Edits to a minibinder for a fatty-acid binding domain protein

The starting design was a helical minibinder of 94 residues, lying with its fourth and fifth helices against a lipocalin/cytosolic fatty-acid binding domain-containing protein from Eleutherozoa. Nothing was measured: all structures and outcomes described here are computer predictions.

Target sequence, possibly one domain of the protein: MAPIDLDGTWKLVKNENLDAFLKAMGLNFAVRKMAAAATPVLEITQKGDVFKVISKGVKTHESNYTVGQEFTDKNPLNEKETSTYSPVWDGDKLRIDNKSNPEAIHVVRELIDGQLVQTQTIGSGDKAVVSKRIFAKK

Starting design: DEEELSALDEKLLALAALVANFDGEDEEESKEEAKELSAKAVGKSEDEMYEVLKNKAKKKGDKGEILIKIIDIAKENDPTAKEIVQAFYLIYWL

Folding the sequences together gives this model.
């Protein structure tokens, strides 16, 4: 049994530390402002450990994976490149690491008070920059 | 002999793709919309280009307000086409 149920349609309602996170990714001012204005919708279909995650907004991106199994997907900074990702359960949190580049972004998804809280981290240790995107169920 | 696009034309193509794909509609229908929108704005001044794009965005329902805000940010900050495309990847990645 999966430790949490992320199934549903989720709309972004709050960002925390997003500008610092985007700056750490090397994004210039205009790109950071444009990205910060978007309010994507996450459509998650979850059957146990099997996920289909569709991010809808200005452009649609679909990821399909099973927790515990590596998958390939596009690089967020370059659509023409792919990376290998490792989704795992970390207690009641879904953690997805980029195995192709450990210093790249990793994502943790969890439920807090009925909201999907996505924690995005770039870097490691003292140099890590952490941002949260908080989604409410539609 | 590859056709050289102006920086403004490249920005138009990127923004037209953004506007056309905003609703997550049929991929082929979105491609045709992006082509039509690009054709309306080619050869216009930069201000006229933004007006054409915003007028189309206003017709995108409840998400049109978000798209207009993004277009206004692009107008204020004058990003390159490459920078606009990079913003698309970030917005959709997760």
């Amino acid at each position: 049994m999966a430790p949490i149920d992320l199934d549903g349609t989720w709309k972004l309602v709050k960002n925390e530390n997003l500008d610092a996170f985007l700056k750490a990714m090397g994004l210039n001012f205009a790109v950071r402002k444009m990205a910060a204005a978007a309010t994507p919708v996450l459509e998650i279909t979850q059957k146990g450990d099997v996920f289909k995650v569709i991010s809808k907004g200005v452009k649609t991106h679909e990821s399909n994976y099973t927790v515990g199994q590596e998958f390939t997907d596009k690089n967020p900074l370059n659509e023409k490149e792919t990376s290998t990702y490792s989704p795992v359960w970390d207690g009641d949190k879904l953690r997805i690491d980029n195995k192709s580049n450990p210093e790249a972004i990793h994502v943790v998804r969890e439920l807090i008070d009925g909201q999907l809280v996505q924690t995005q981290t770039i870097g490691s240790g003292d140099k890590a920059v952490v941002s949260k995107r908080i989604f409410a169920k539609k | 002999d590859e056709e050289e696009l102006s920086a403004l034309d490249e920005k138009l193509l990127a923004l037209a793709a953004l506007v056309a794909n905003f609703d997550g509609e049929d991929e082929e229908e979105s491609k045709e919309e992006a082509k039509e929108l690009s054709a309306k704005a080619v050869g216009k001044s930069e201000d006229e280009m933004y007006e054409v794009l915003k007028n189309k965005a206003k017709k995108k329902g409840d998400k049109g307000e978000i798209l207009i805000k993004i277009i206004d940010i692009a107008k204020e900050n004058d990003p390159t086409a490459k920078e606009i495309v990079q913003a698309f990847y970030l917005i959709y990645w997760l």

Binder helix 4 rested I70, I73 and A74 on M34, in a helical stretch of the target. Helix 5 ran from E83, hydrogen-bonded to target N28, through L90 and I91, near target A35 and A38, to Y92 and W93, which reached target K59 and P76, respectively. From helix 1, L18 and F22 met the target loop residue V58. Each mutant was made from, and compared with, the best design up to that point, called the working design.

1. E83W/I84M was far less likely to bind, by the model, and was set aside. At the start of binder helix 5, E83 had hydrogen-bonded to target N28 and touched V31, while I84 lay against target M34. The mutant could not be placed reliably on the target. Replacing a hydrogen-bonding carboxylate with a bulky indole may have been costly, but this could not be separated from the effect of M84.

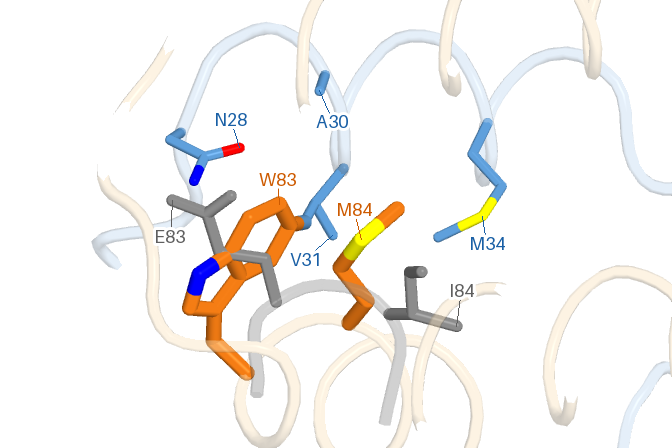
E83W/I84M beside target N28, V31 and M34, with old side chains in gray, new ones in orange and target residues in blue. Dashes in these pictures mark polar contacts in a single prediction; some don't hold up in repeat predictions, and the text doesn't count them.

2. I66E was predicted to bind far better and became the working design. The isoleucine, in binder helix 4, had only grazed target A37, A38 and T39. The glutamate lay against T39 and hydrogen-bonded to its backbone. Loops often leave backbone NH groups exposed, so a carboxylate probably found a partner that a hydrocarbon side chain could not use. Binder I70 also shifted from target M34 to V58, and binder L18 and A87 gained contact with target K59 and A35, respectively.

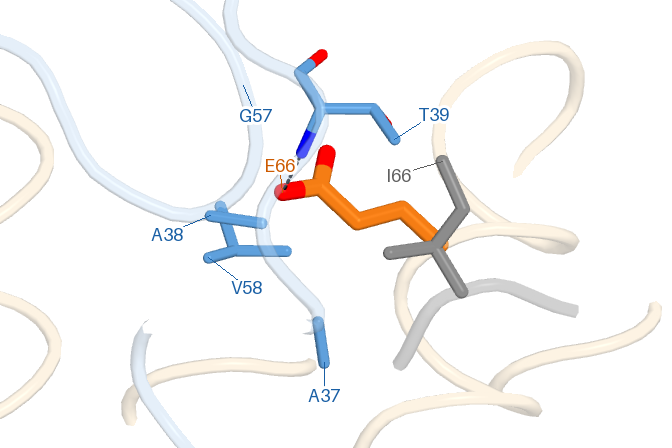
I66E with target A37, A38, T39, G57 and V58.

3. I73V/Y89N ranked lower and was not kept. In binder helix 4, V73 preserved the isoleucine's contacts with target K33 and M34 and added A37. In helix 5, Y89 had lain along target N75, P76 and E79 and hydrogen-bonded to the N75 backbone, whereas N89 only hydrogen-bonded to E79. Losing the ring's coverage of this loop was the likelier cause, though neither edit was tested alone.

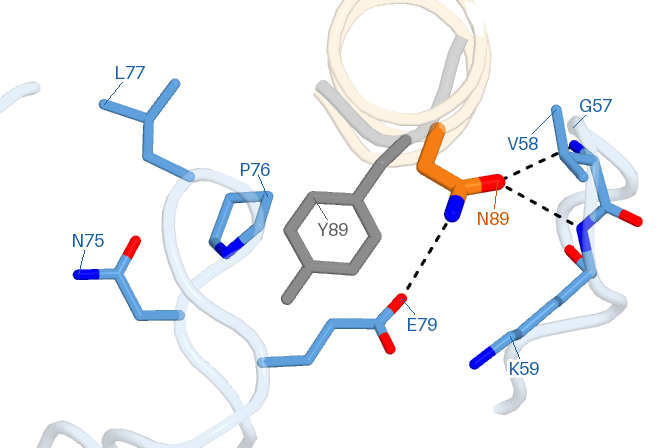
Y89N with target N75, P76, L77 and E79.

4. L18S weakened predicted binding, so the working design stood. The leucine in binder helix 1 had touched target V58 and K59, while the serine just brushed V58. Binder I70 and F88 also lost contact with target V58 and A38, respectively, despite new contacts elsewhere. A small polar side chain may have given less support to the nonpolar surface around the V58 loop.

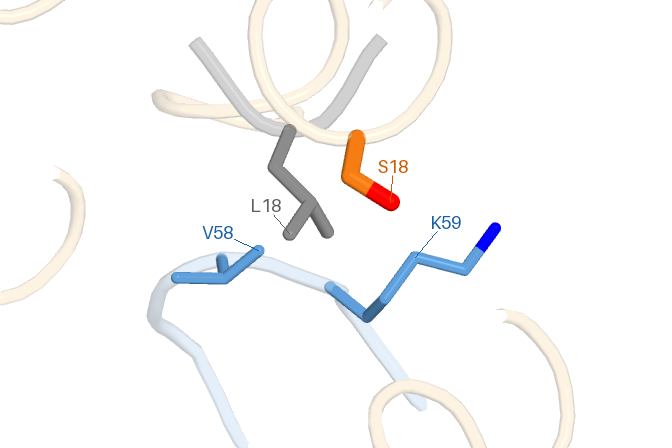
L18S with target V58 and K59.

5. I91V was expected to hurt binding and was dropped. In binder helix 5, I91 had reached the target's L18, A35, A38 and R133. The valine kept A35, A38 and a backbone hydrogen bond to R133, and picked up P40, but no longer reached target L18. One methylene shorter, it probably filled this largely nonpolar site less completely.

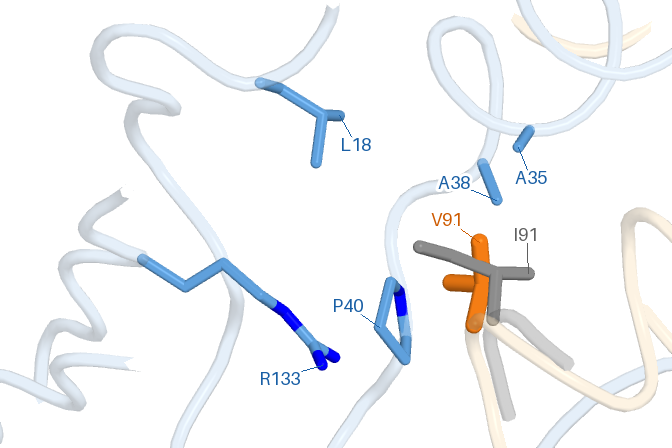
I91V with target L18, A35, A38, P40 and R133.

6. I70K/I73L/N77H/Y89F ranked far lower and was discarded. In binder helix 4, I70 had contacted target V58, I73 had contacted K33 and M34, and N77 had touched K33; in helix 5, Y89 had hydrogen-bonded to the target's N75 backbone. No dependable complex was predicted for the mutant. Placing a charge beside V58 and removing the tyrosine hydroxyl were both plausible liabilities, but no single edit could be blamed.

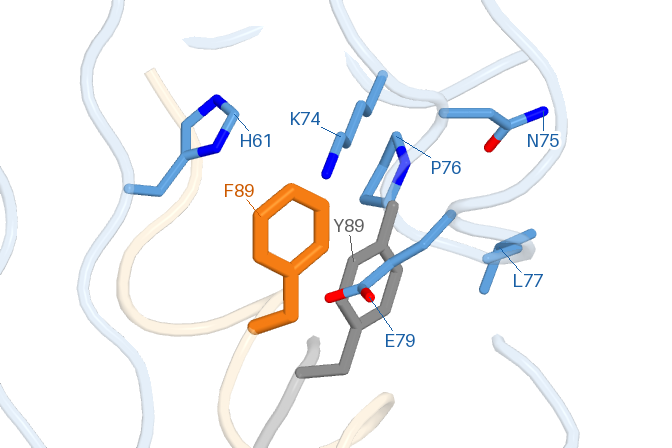
Y89F with target N75, P76, L77 and E79.

7. For D23Q/L67V/K69E/I84K, predicted binding was far weaker, and the edits were abandoned. Binder D23 had been in a loop without lasting target contact, whereas binder L67, K69 and I84 had met target V58, A37 and M34, respectively. The mutant's position on the target was uncertain. A lysine facing the nonpolar M34 may have fitted poorly, although the shortened residue 67 or the reversed charge at 69 could also have mattered.

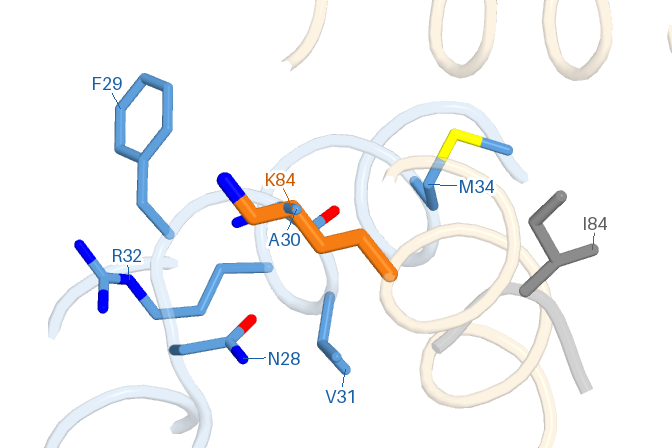
I84K, laid onto the earlier design's pose, with target N28, V31 and M34.

8. F22V/E51D/Y92K/W93Y was more likely to bind, by the model, and all four edits were carried forward. In binder helix 1, V22 touched target V58, which F22 had no longer held in the working design. Position 51, in helix 3, stayed away from the interface. In helix 5, Y92 had spread over target A38, P40 and S55 through K59, with hydrogen bonds to S55 and V58; K92 touched only K59 and H61. Y93 kept the tryptophan's contacts with target H61 and P76 and lay against K74, but lost Y85 and the hydrogen bond to the K74 backbone. Meanwhile, binder E66 gained a hydrogen bond to the target's V58 backbone, and binder I70 regained M34. Removing the ring at 92 may have let the loop settle against helix 4, but the credit belonged to the set as a whole.

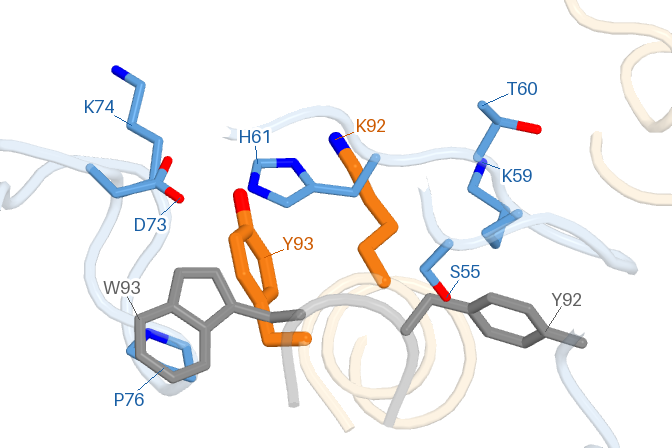
Y92K/W93Y with target S55, K59, H61, K74 and P76.

9. L90W/Y93H was predicted to bind far worse and was not retained. In binder helix 5, L90 had rested on target A35, whereas W90 reached M25, L27, P76 and L77. H93 kept target H61 and K74 but lost P76. Binder E66 lost its hydrogen bond to the V58 backbone, and binder F88 also left V58. The large indole may have displaced the helix despite its wider contacts, though the histidine could have shared the responsibility.

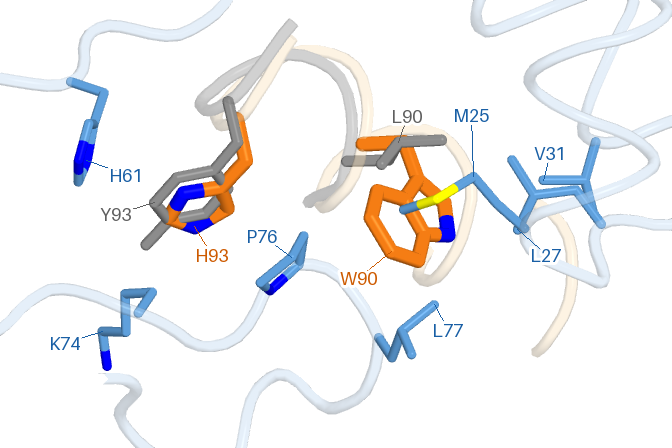
L90W/Y93H with target M25, L27, H61, K74, P76 and L77.

10. With N77F/F88Y, the design ranked far lower, and the working design was unchanged. F77, in binder helix 4, lay against target F29, which the asparagine had scarcely reached. In helix 5, F88 had touched target V58 and K59, but Y88 kept only K59. Neighboring Y89 lost target P76, N78 and its hydrogen bond to the N75 backbone. The added hydroxyl may have been hard to accommodate beside V58, but its effect was not isolated.

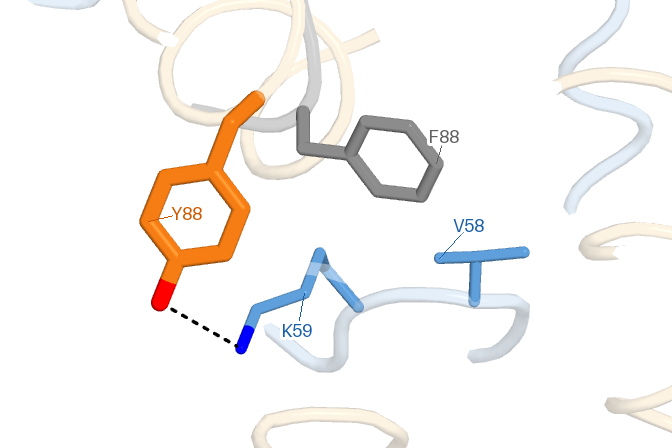
F88Y with target V58 and K59.

11. A14E/I73V was expected to help binding and became the working design. Position 14, in binder helix 1, made no consistent target contact as either residue, and V73 touched target K33 and M34 just as I73 had. Nearby, binder I70 added target A37 and A38, and binder E66 added G57. The smaller valine may have let helix 4 sit closer, though an indirect effect of E14 was also possible. I73V had ranked lower with Y89N in mutant 3, which suggested that its companion edit or background mattered.

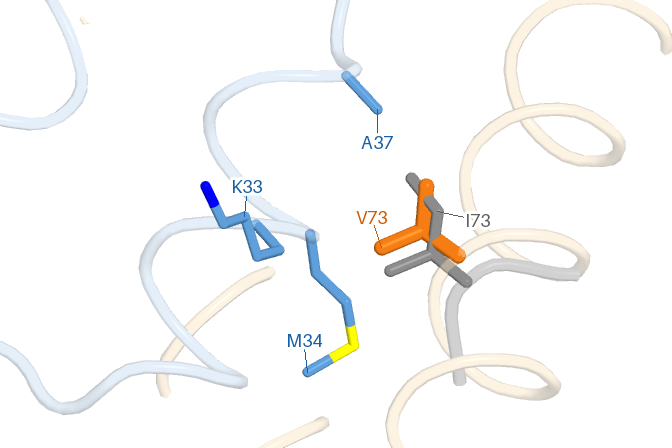
I73V with target K33, M34 and A37.

12. L18A/V73E/I91Q/K92Q was less likely to bind, by the model, and was set aside. Binder position 18 exchanged a marginal contact with target K59 for one with V58. E73 only skimmed target K33, M34 and A37, where valine had sat against the first two. Q91 kept target A38 and hydrogen-bonded to the K59 backbone but gave up A35 and V58, while Q92 kept K59 and added H61. Polar side chains at 73 and 91 plausibly cost more in nonpolar packing than the new bond returned, though the four edits were not separated.

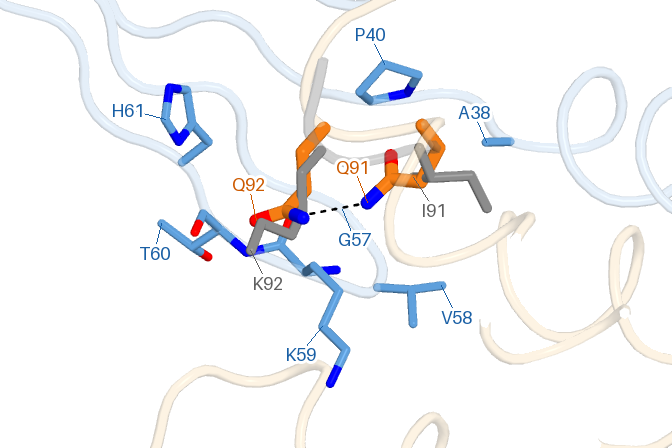
I91Q/K92Q with target A38, V58, K59 and H61.

13. L18S/I71L gave far weaker predicted binding and was dropped. Binder L18 had only brushed target K59, and neither S18 nor either residue at 71, in helix 4, held a target contact. Nevertheless, the binder moved on the target: its V22 left V58, its K63 left G57, and its E66 lost the hydrogen bond to the V58 backbone. Direct contacts at the edited positions did not explain this; altered packing within the binder was one possibility.

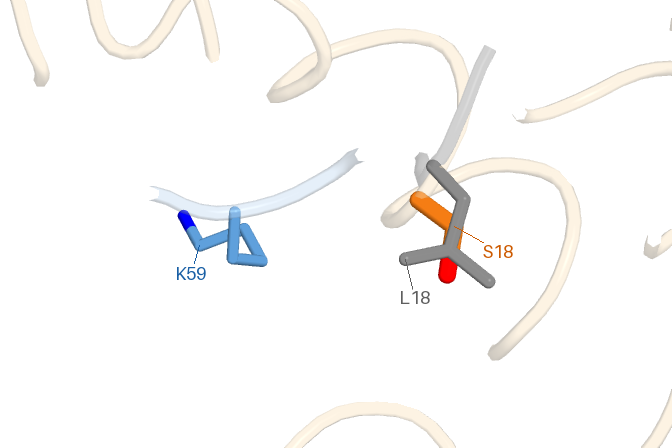
L18S with target K59.

14. I70L ranked lower and was not adopted. In binder helix 4, the isoleucine had bridged target M34, A37, A38 and V58, while the leucine kept only A37 and V58. Binder A74 and F88 gained contact with M34, apparently without making up the loss. Since the two residues are isomers, shape was the likely cause, with branching close to the backbone better suiting the space between the target's helix and loop.

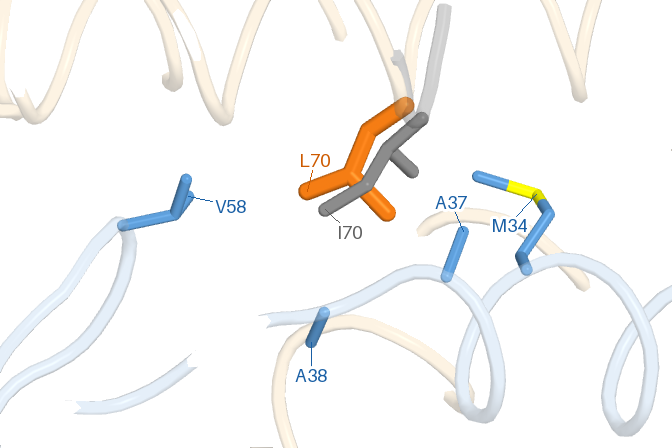
I70L with target M34, A37, A38 and V58.

15. V22D/Y89Q/K92Y/Y93L was predicted to bind far worse and was discarded. Binder D22 lost the valine's contact with target V58. Q89 hydrogen-bonded to target E79 but gave up P76, N78 and the bond to the N75 backbone, much as N89 had lost its hold on that loop. L93 still touched target H61, K74 and P76. Y92 recovered its broad contacts from S55 through K59, while binder K63 and E66 lost target G57. This fitted the idea that a ring at 92 competes with helix 4 for the loop, although the losses at 22 and 89 could equally have explained the result.

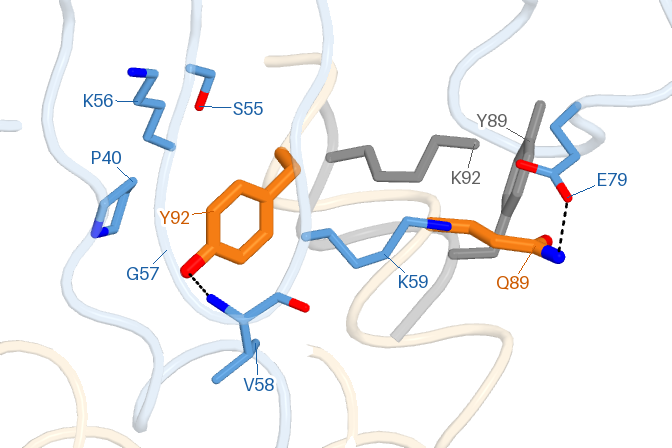
K92Y/Y89Q with target S55, G57, V58, K59 and E79.

16. V22I/E66D/L67I/I84V was expected to hurt binding greatly and was not kept. Binder E66 had hydrogen-bonded to the backbones of both target T39 and V58. D66 bonded to the T39 backbone and side chain, but lost the V58 bond and the contact with G57. I67 and V84 preserved their contacts with target V58 and M34, respectively, whereas I22 lost V58. Binder I70 also lost target A37 and A38. Aspartate was probably too short to span both loops, though the other edits may have contributed.

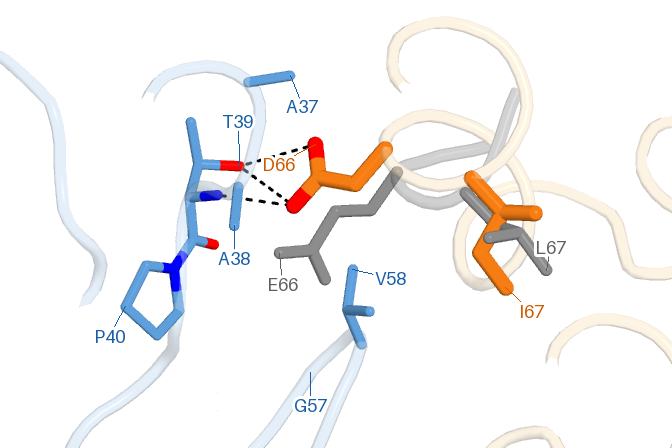
E66D/L67I with target A38, T39, G57 and V58.

17. L18S, made alone on the current working design, ranked lower and was dropped. The serine lost the leucine's faint contact with target K59. Binder I91 moved from target V58 to K59, and binder L94 lost its backbone hydrogen bond to target Q118. As in mutant 4, contacts changed well away from the edit, suggesting that L18 helped to position the binder's helices. The decline was smaller than in mutant 13, implying that I71L had added to that loss.

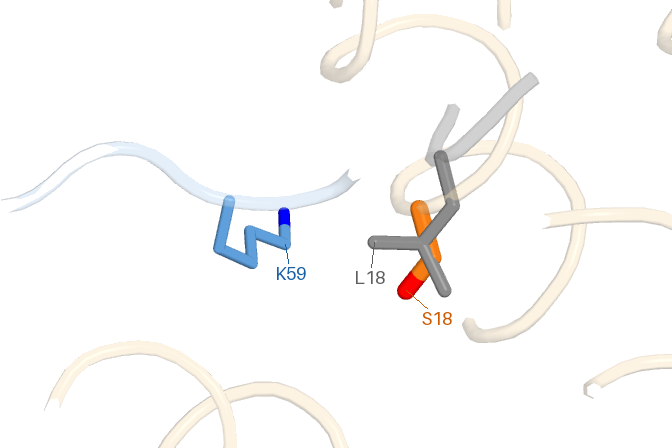
L18S with target K59.

The best design overall was mutant 11, which differed from the start by A14E/F22V/E51D/I66E/I73V/Y92K/W93Y. It was predicted to bind far better than the starting design, and its interface was modelled with confidence.

Final design: DEEELSALDEKLLELAALVANVDGEDEEESKEEAKELSAKAVGKSEDEMYDVLKNKAKKKGDKGEELIKIIDVAKENDPTAKEIVQAFYLIKYL

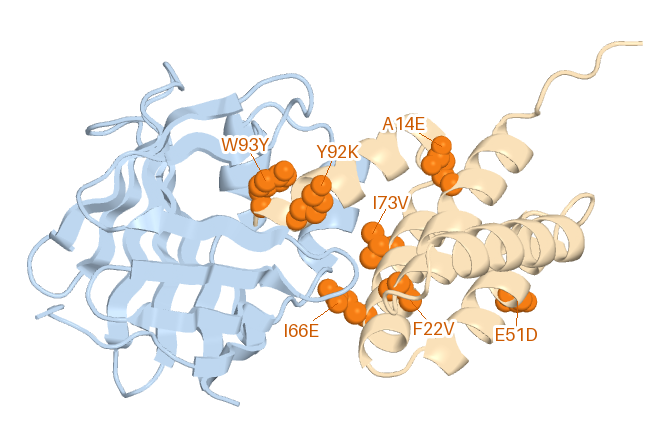
The whole final complex, with the target in pale blue, the binder in pale orange and side chains that differ from the start as orange spheres.

The predictions favored a binder that paired nonpolar packing around target M34, A35, A38 and V58 with hydrogen bonds to loop backbones. The clearest gain came from glutamate at binder position 66, which in the final design reached the backbones of both T39 and V58. Single edits also favored isoleucine over leucine at 70, isoleucine over valine at 91, and leucine over serine at 18, even where that leucine hardly met the target.

Evidence from combined edits was less certain. On the binder, it favored small or medium nonpolar residues at 22, 67, 73, 84 and 90, phenylalanine at 88 beside target V58, glutamate at 83 for target N28, and tyrosines at 89 and 93 on the loop around target P76. Lysine at 92 accompanied a higher ranking than the more extensively packed tyrosine. The predictions argued for avoiding charged or polar groups facing M34 and V58, a shortened acid at 66, and added bulk at 77, 83 or 90. Wider contact at one position was no guarantee of stronger predicted binding, particularly when the hold on the V58 or P76 loop loosened.